Designing an antibody Fv against an RRM domain-containing protein from Mesangiospermae

Target sequence: MDCVVQNYTAGNPAPVLYVKNLAKDVIADDFYYIFGSLFGSVEAAKSGLQVKLMQEGRMRGQAFLTFPSIELAHLALNRVNGYVLKGKPMIIQFGRNPLLLKLDLVHLLYNR

Starting Fv, with VH and VL each numbered sequentially: VH: QVQLQESGAEVMKPGASVKISCKATGYTSNNNYIEWVKQRPGHGLEWIGEILTGSGRTYYNEKFKGKATFTADTSSNTAYMQLSSLTSEDSAVYYCARMIIDGMYWGQGTTLTVSS VL: DIELTQSPATLSVTPGDSVSLSCRASQSVNKLLHWYQQKSHESPRLLIKYATKLESGIPSRFSGSGSGTDFTLSINSVETEDFGMYFCQQLVGKVFTFGGGTKLEIK

The predicted pose of the binder on its target:
């Protein structure tokens, strides 16, 4: 069994999106503007969307976006994947959900 | 309150082009997804495509590529759909719609009649 | 494209009856499915969003259920104002396709 329920490197729906290929000058406000189109406004996006932008190290040029629900993350991925932000197309996939992964590990250990 | 107002009914000849407008009011963003939908009697609802008005990014249902062209004017919060090379198959009601995570707003519809 | 198949095509009922309308997707759409009502000469009206969530202002006699490929719109005790067309729409595919509709009619 793949222990990652709802969370896989590329394919399974999760409330977190993993974003790669970001231009170096991208800031958190860029995501609020882009996703304001889905939330209804930039202010609604700031209230509903949690942005973690990686600015250093091996994960530089990457971000994690946490949505209020799996449904909204799924819609966002489908609408926004490939959007050219500051000259580079964003590559978007479902991210990991640490809580669900932890629960799967408990089930795996329990069944040994 | 978001409201969408479409341009009025049109009667056109085959081979002509028409441009339908969709003006949005009641929100502060100029970066909006505007959907376009066709409805003929007996054919239900067909999704034509969408435009993200701030960037001009579009996506078309393959069935309507070459038929429909979307544009937007952010200064007036107006989206446009141009239909080219009209035939009787283009006679329909055309809706614009604004879909967000917490709602859906439809224009009143624009009736297009194509006849000789 | 993801196809949506609605059944039945027509449903004839008496006011006060309870009914269920089916929408089936050709592949999983998770819960990204909306239900609409459309009366003659009007724009569609959103009833249910994300398969199960009642839109604000819609009477509580409407409800939605399902996930994946099988979805149901239920109307508990149909009222005369409920007659008209009902459509489902999926929001997973590149083309946000609609079902063919179910006509809810009197008798």

All structures and outcomes here are computed rather than measured, with each substitution's effect inferred from the modelled interface.

1. VL F96, in CDR-L3, rests against target R79. Does VL F96Y favour binding or disfavour it? Result: It is predicted to disfavour it, so the starting design remains the baseline. The tyrosine only grazes target L75 and R79, suggesting that its hydroxyl keeps the ring from settling.

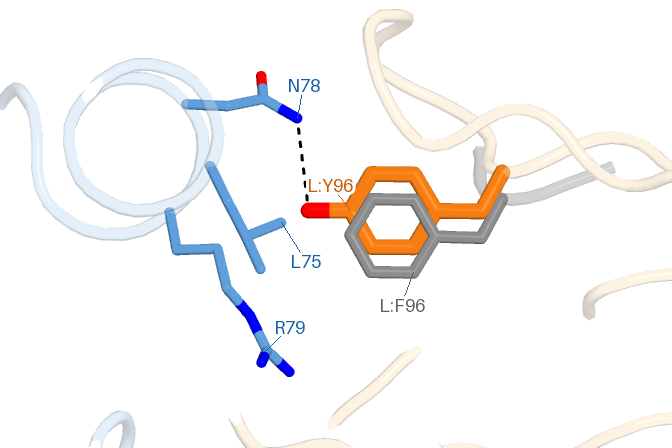
VL F96Y near target L75, N78 and R79, with the old side chain gray, the new one orange and target residues blue. Only one of the repeated predictions is pictured each time, with dashes for its possible hydrogen bonds; a bond that most other predictions lack is treated as absent in the text.

2. VH E50, in CDR-H2, forms a salt bridge with target R79. Claim: the VH E50S variant and the baseline bind about equally. True or false? Result: False; the variant is predicted to bind better and becomes the baseline. Serine hydrogen-bonds to target R79, while VH Y59 gains a bond to that arginine's backbone and VH N31 bonds to target S37. Since VH E35 also pairs with the arginine, a second acid may be dispensable.

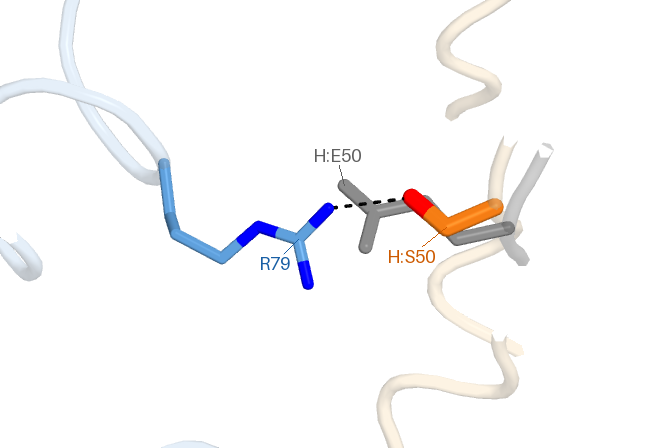
VH E50S beside target R79.

3. In CDR-H1, VH N31 touches target Y33 and S37, VH N32 skims target S37, and VH Y33 lies against target S37, L38 and R79. VH S55, in CDR-H2, brushes target Y83. Would combining VH N31I, N32I, Y33K and S55N hurt the binder's grip? Result: Yes, predicted binding weakens greatly, and the baseline stays. No reliable bound arrangement emerges. Lysine near target R79 could be repelled, but no single substitution can be blamed.

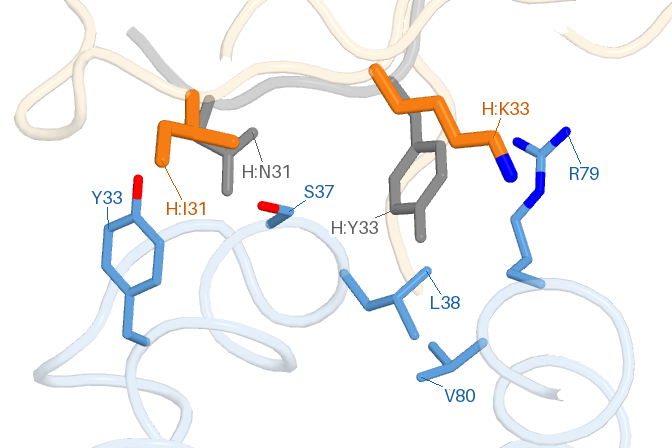
VH Y33K and N31I laid onto the baseline's pose, near target Y33, S37, L38 and R79.

4. VL L32, in CDR-L1, nestles against helical target residues E71, H74 and L75. Verdict on VL L32Y? Result: Strongly detrimental in the prediction, and not kept. Tyrosine retains target E71 and H74 but loses L75, and VH N31 and I101 lose contacts too. The larger ring may push the Fv out of position.

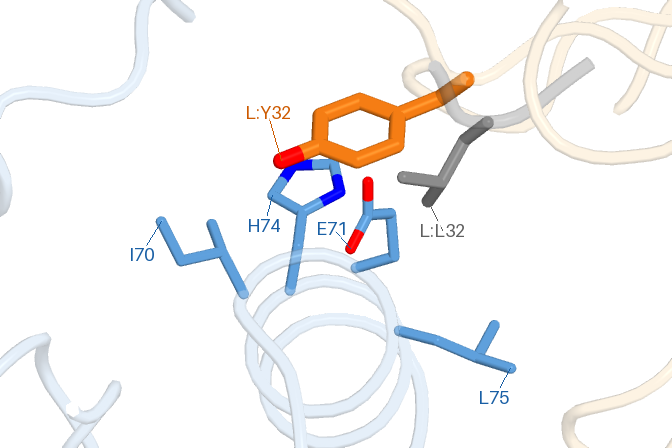
VL L32Y beside target I70, E71, H74 and L75.

5. The ring of VH Y33 spans target S37, L38 and R79. Does VH Y33A favour binding or disfavour it? Result: It heavily disfavours predicted binding, and the baseline stands. Alanine scarcely reaches target S37 and R79 and loses L38. A methyl group probably leaves much of the ring's space empty.

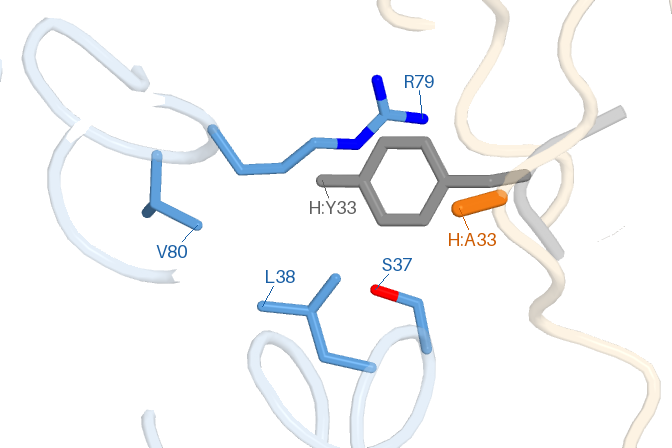
VH Y33A near target S37, L38, R79 and V80.

6. VH N31 and Y33 together cover target Y33, S37, L38 and R79. VH I101, in CDR-H3, meets target L38, F39 and L72, and VL Y50, in CDR-L2, meets target E71 and L72. Claim: a variant with VH N31Y, Y33P and I101Y plus VL Y50L binds about as well as the baseline. True or false? Result: False; it is predicted to bind far worse and is dropped. Its placement is too uncertain to explain why, though proline could distort CDR-H1 and tyrosine could crowd the hydrophobic patch.

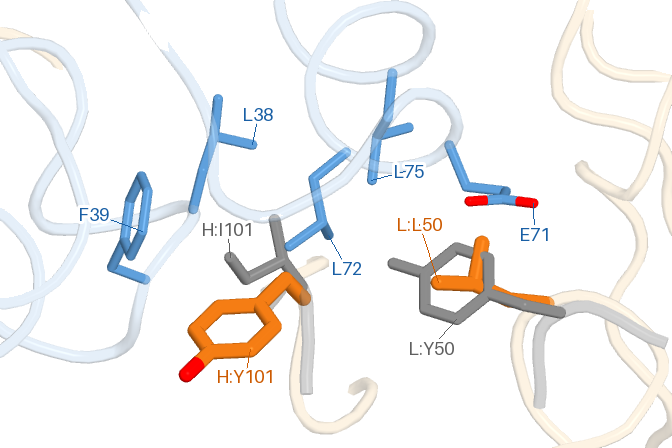
VH I101Y and VL Y50L with target L38, F39, E71, L72 and L75.

7. VH Y33 contacts target S37, L38 and R79, while VH M99, in CDR-H3, grazes target S37 and R79. VL L32 meets target E71, H74 and L75, and VL F96 meets target R79. Would VH Y33N and M99L with VL L32F and F96L hurt the grip? Result: Yes, weaker binding is expected, so the baseline stays. The Fv shifts. VH N33 retains target L38 and R79, and VH L99 reaches target L75, but VL F32 loses that leucine and VL L96 hardly reaches target R79. The individual effects cannot be separated.

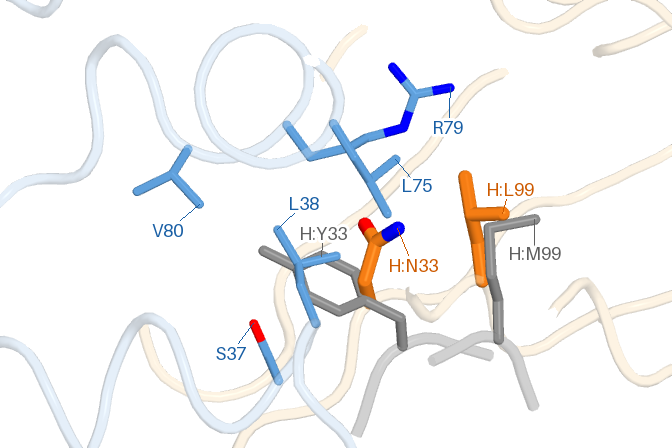
VH Y33N and M99L near target S37, L38, L75 and R79.

8. VL N30, in CDR-L1, makes only glancing contact with target P13 and H74. Verdict on VL N30L? Result: Predicted to be beneficial, and it joins the baseline. Leucine settles against target E71 and H74, the VL K31 backbone bonds to target E71, and VH M99 gains target L38 and L75. A nonpolar side chain seems to suit the carbon-rich parts of the glutamate and histidine.

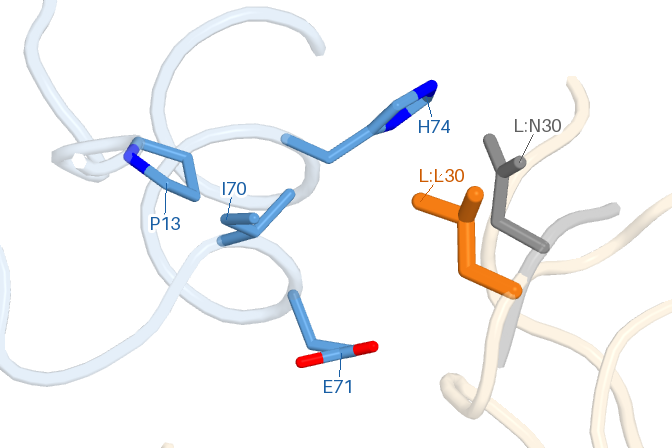
VL N30L beside target P13, I70, E71 and H74.

9. VH Y33 still sits against target S37, L38 and R79. Does VH Y33W favour binding or disfavour it? Result: Neither, the prediction suggests, and tyrosine stays. Tryptophan covers the same residues and hydrogen-bonds to target S37, while VH N31 loses its bonds there. The gains and losses may cancel.

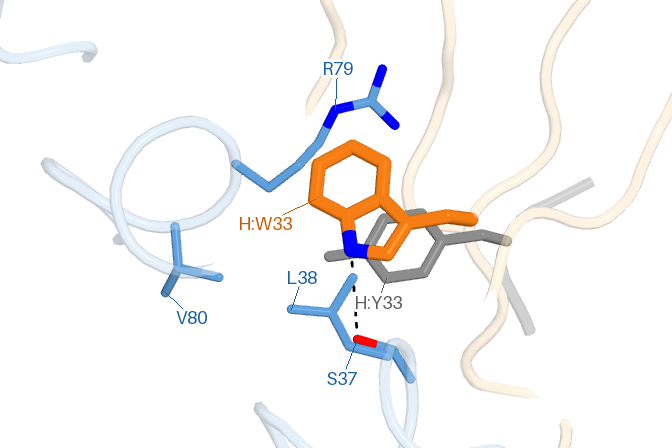
VH Y33W near target S37, L38, R79 and V80.

10. VH E35, in CDR-H1, forms a salt bridge with target R79. Claim: the VH E35L variant and the baseline bind about equally. True or false? Result: False; modelled binding is far worse, and glutamate is retained. The Fv cannot be placed reliably. With serine at VH 50, this substitution probably leaves the arginine without a countercharge.

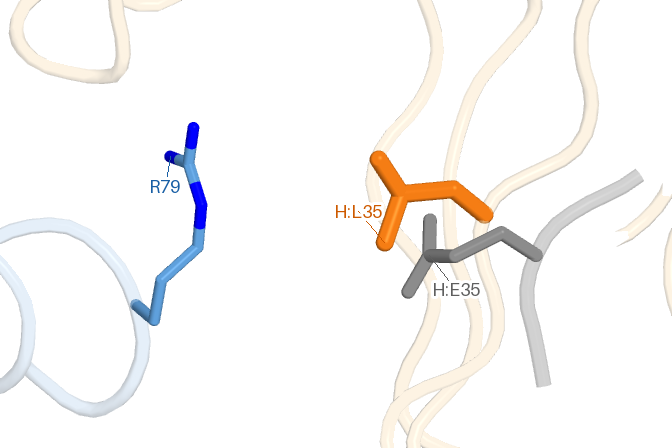
VH E35L with target R79.

11. VL L91, in CDR-L3, leans on target L75. Would VL L91N hurt the binder's grip? Result: Yes, it is predicted to weaken binding and is set aside. Asparagine only brushes target L75, and VL L32 loses that contact too. A polar amide is probably a poor partner for this hydrophobic spot.

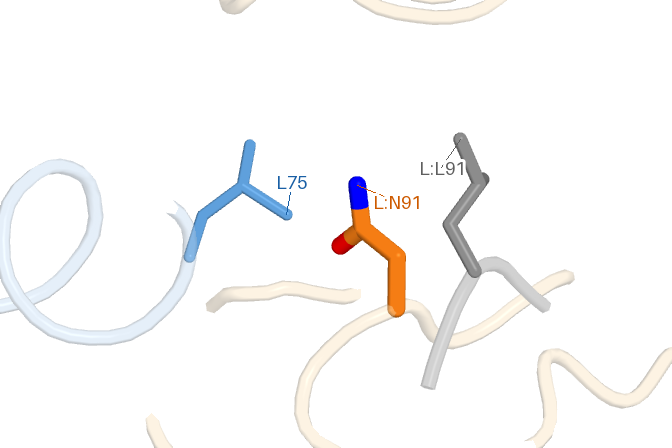
VL L91N beside target L75.

12. VH S50 hydrogen-bonds to target R79, VH S55 skims target Y83, and VH M99 touches target L38, L75 and R79. VL V92, in CDR-L3, contacts target H74 and bonds through its backbone to target N78. Verdict on VH S50E, S55P and M99L with VL V92A? Result: Beneficial as modelled, and all four enter the baseline. The restored VH E50 takes over the salt bridge to target R79 from VH E35. VH P55 rests on target Y83, VH L99 rests on target R79, and the VL A92 backbone bonds to target H74 and N78. The gain belongs to the set, so it does not show that glutamate alone beats serine.

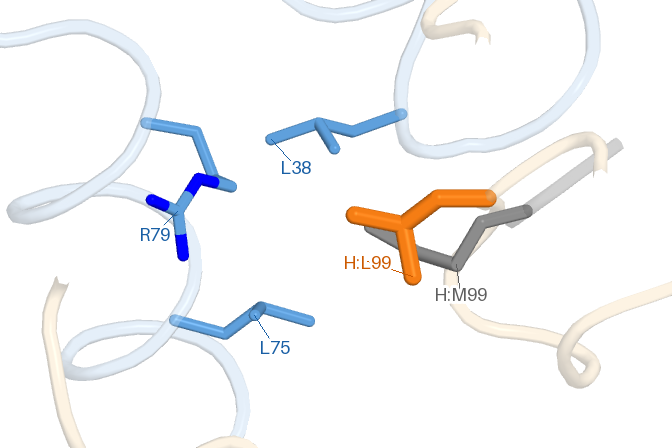
VH M99L near target L38, L75 and R79.

13. In this baseline, VH Y33 again covers target S37, L38 and R79. Does VH Y33F favour binding or disfavour it? Result: Neither, it seems; predicted binding is similar, and the baseline is unchanged. Phenylalanine keeps those contacts and adds target V80, suggesting that the ring matters more than the hydroxyl.

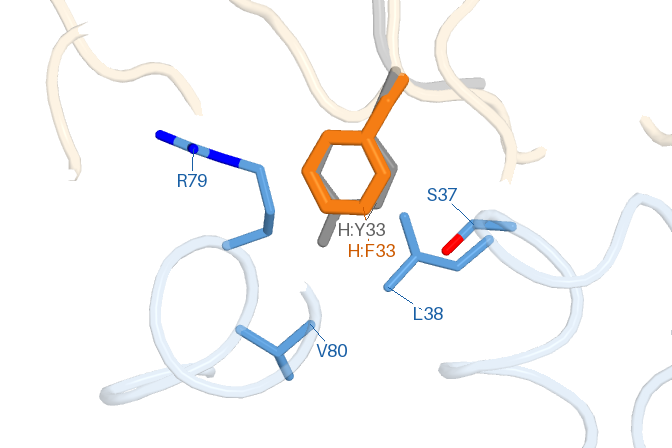
VH Y33F near target S37, L38, R79 and V80.

14. VH Y27, in CDR-H1, has no consistent target contact. VL L32 touches target E71 and H74, VL Y50 touches target L72, and VL F96 touches target L75 and R79. Claim: a variant with VH Y27R plus VL L32R, Y50F and F96Q roughly matches the baseline. True or false? Result: False; it is expected to bind far worse and is discarded. No dependable complex emerges. Making VL 32 and 96 polar may spoil their packing, but the cause is not isolated.

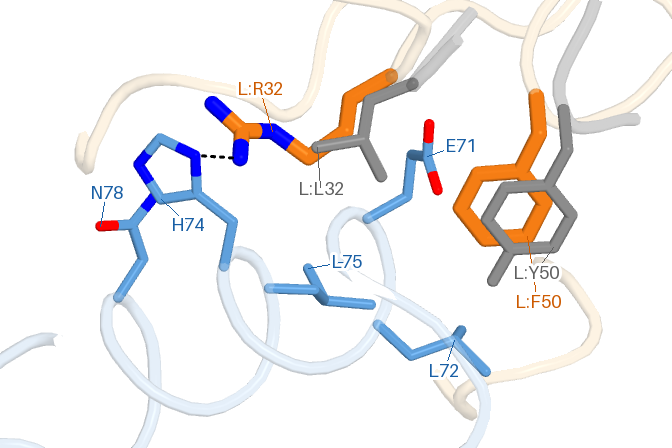
VL L32R and Y50F with target E71, L72, H74, L75 and N78.

15. VH P55 contacts target Y83, and VH I100, in CDR-H3, contacts target L38. In CDR-L3, VL G93 grazes target N78 and R79, while VL F96 meets target L75 and R79. Would VH P55Y and I100V with VL G93P and F96Y hurt the grip? Result: Yes, predicted binding falls sharply, and the baseline holds. The structure is too uncertain to supply a reason. VL F96Y is unfavourable alone in variant 1 and may contribute.

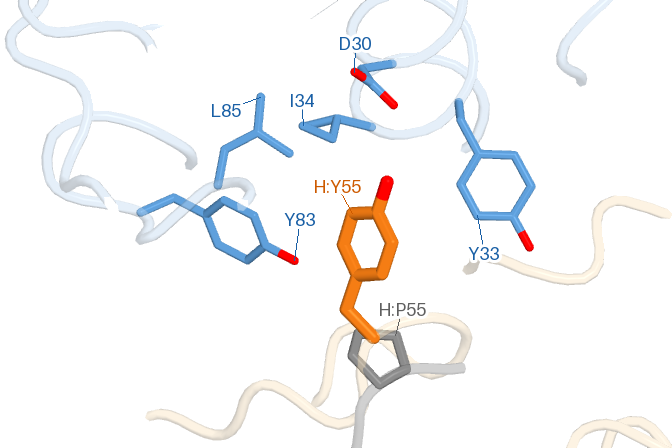
VH P55Y with target D30, Y33, I34, Y83 and L85.

16. VH Y33 lies across target S37, L38 and R79. Verdict on VH Y33N alone? Result: Detrimental to predicted binding, and not adopted. Asparagine only skims target S37 and L38 and loses R79. Like alanine, it seems too small to replace an aromatic ring.

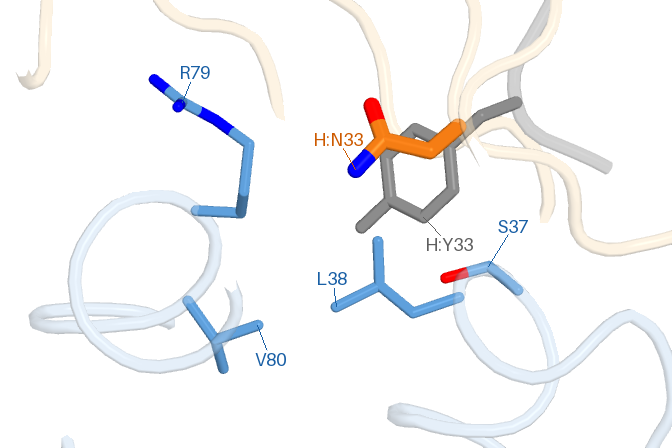
VH Y33N near target S37, L38, R79 and V80.

The best design overall is variant 12, predicted to bind far better than the start, with a confidently modelled interface. It carries VH S55P and M99L and VL N30L and V92A, with VH 50 back to its original glutamate.

Final sequence: VH: QVQLQESGAEVMKPGASVKISCKATGYTSNNNYIEWVKQRPGHGLEWIGEILTGPGRTYYNEKFKGKATFTADTSSNTAYMQLSSLTSEDSAVYYCARLIIDGMYWGQGTTLTVSS VL: DIELTQSPATLSVTPGDSVSLSCRASQSVLKLLHWYQQKSHESPRLLIKYATKLESGIPSRFSGSGSGTDFTLSINSVETEDFGMYFCQQLAGKVFTFGGGTKLEIK

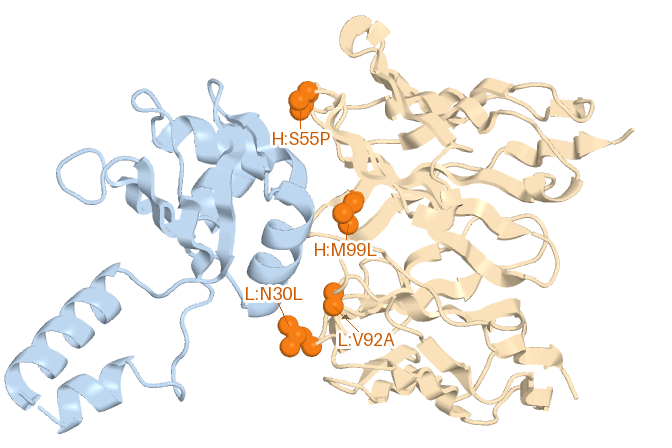
The final complex, with the target pale blue, the binder pale orange and side chains that differ from the start as orange spheres.

Against this target, the predictions favour surrounding target R79 with an acidic partner and nonpolar packing. Glutamate at VH 35 or 50 supplies the charge, while VH L99 and VL F96 lie alongside. VH 33 calls for an aromatic ring spanning target S37, L38 and R79, with tyrosine, phenylalanine and tryptophan about equal.

Along the target helix from E71 to L75, the predictions favour leucine at VL 30, 32 and 91. The best model also sets VH I100 and I101 against the hydrophobic patch around target L38, and VH L52, P55 and R57 against target Y83, although none of these VH positions is tested alone.

The predictions argue against small side chains at VH 33, tyrosine at VL 32 or 96, a polar amide at VL 91, and leaving target R79 without a nearby acid.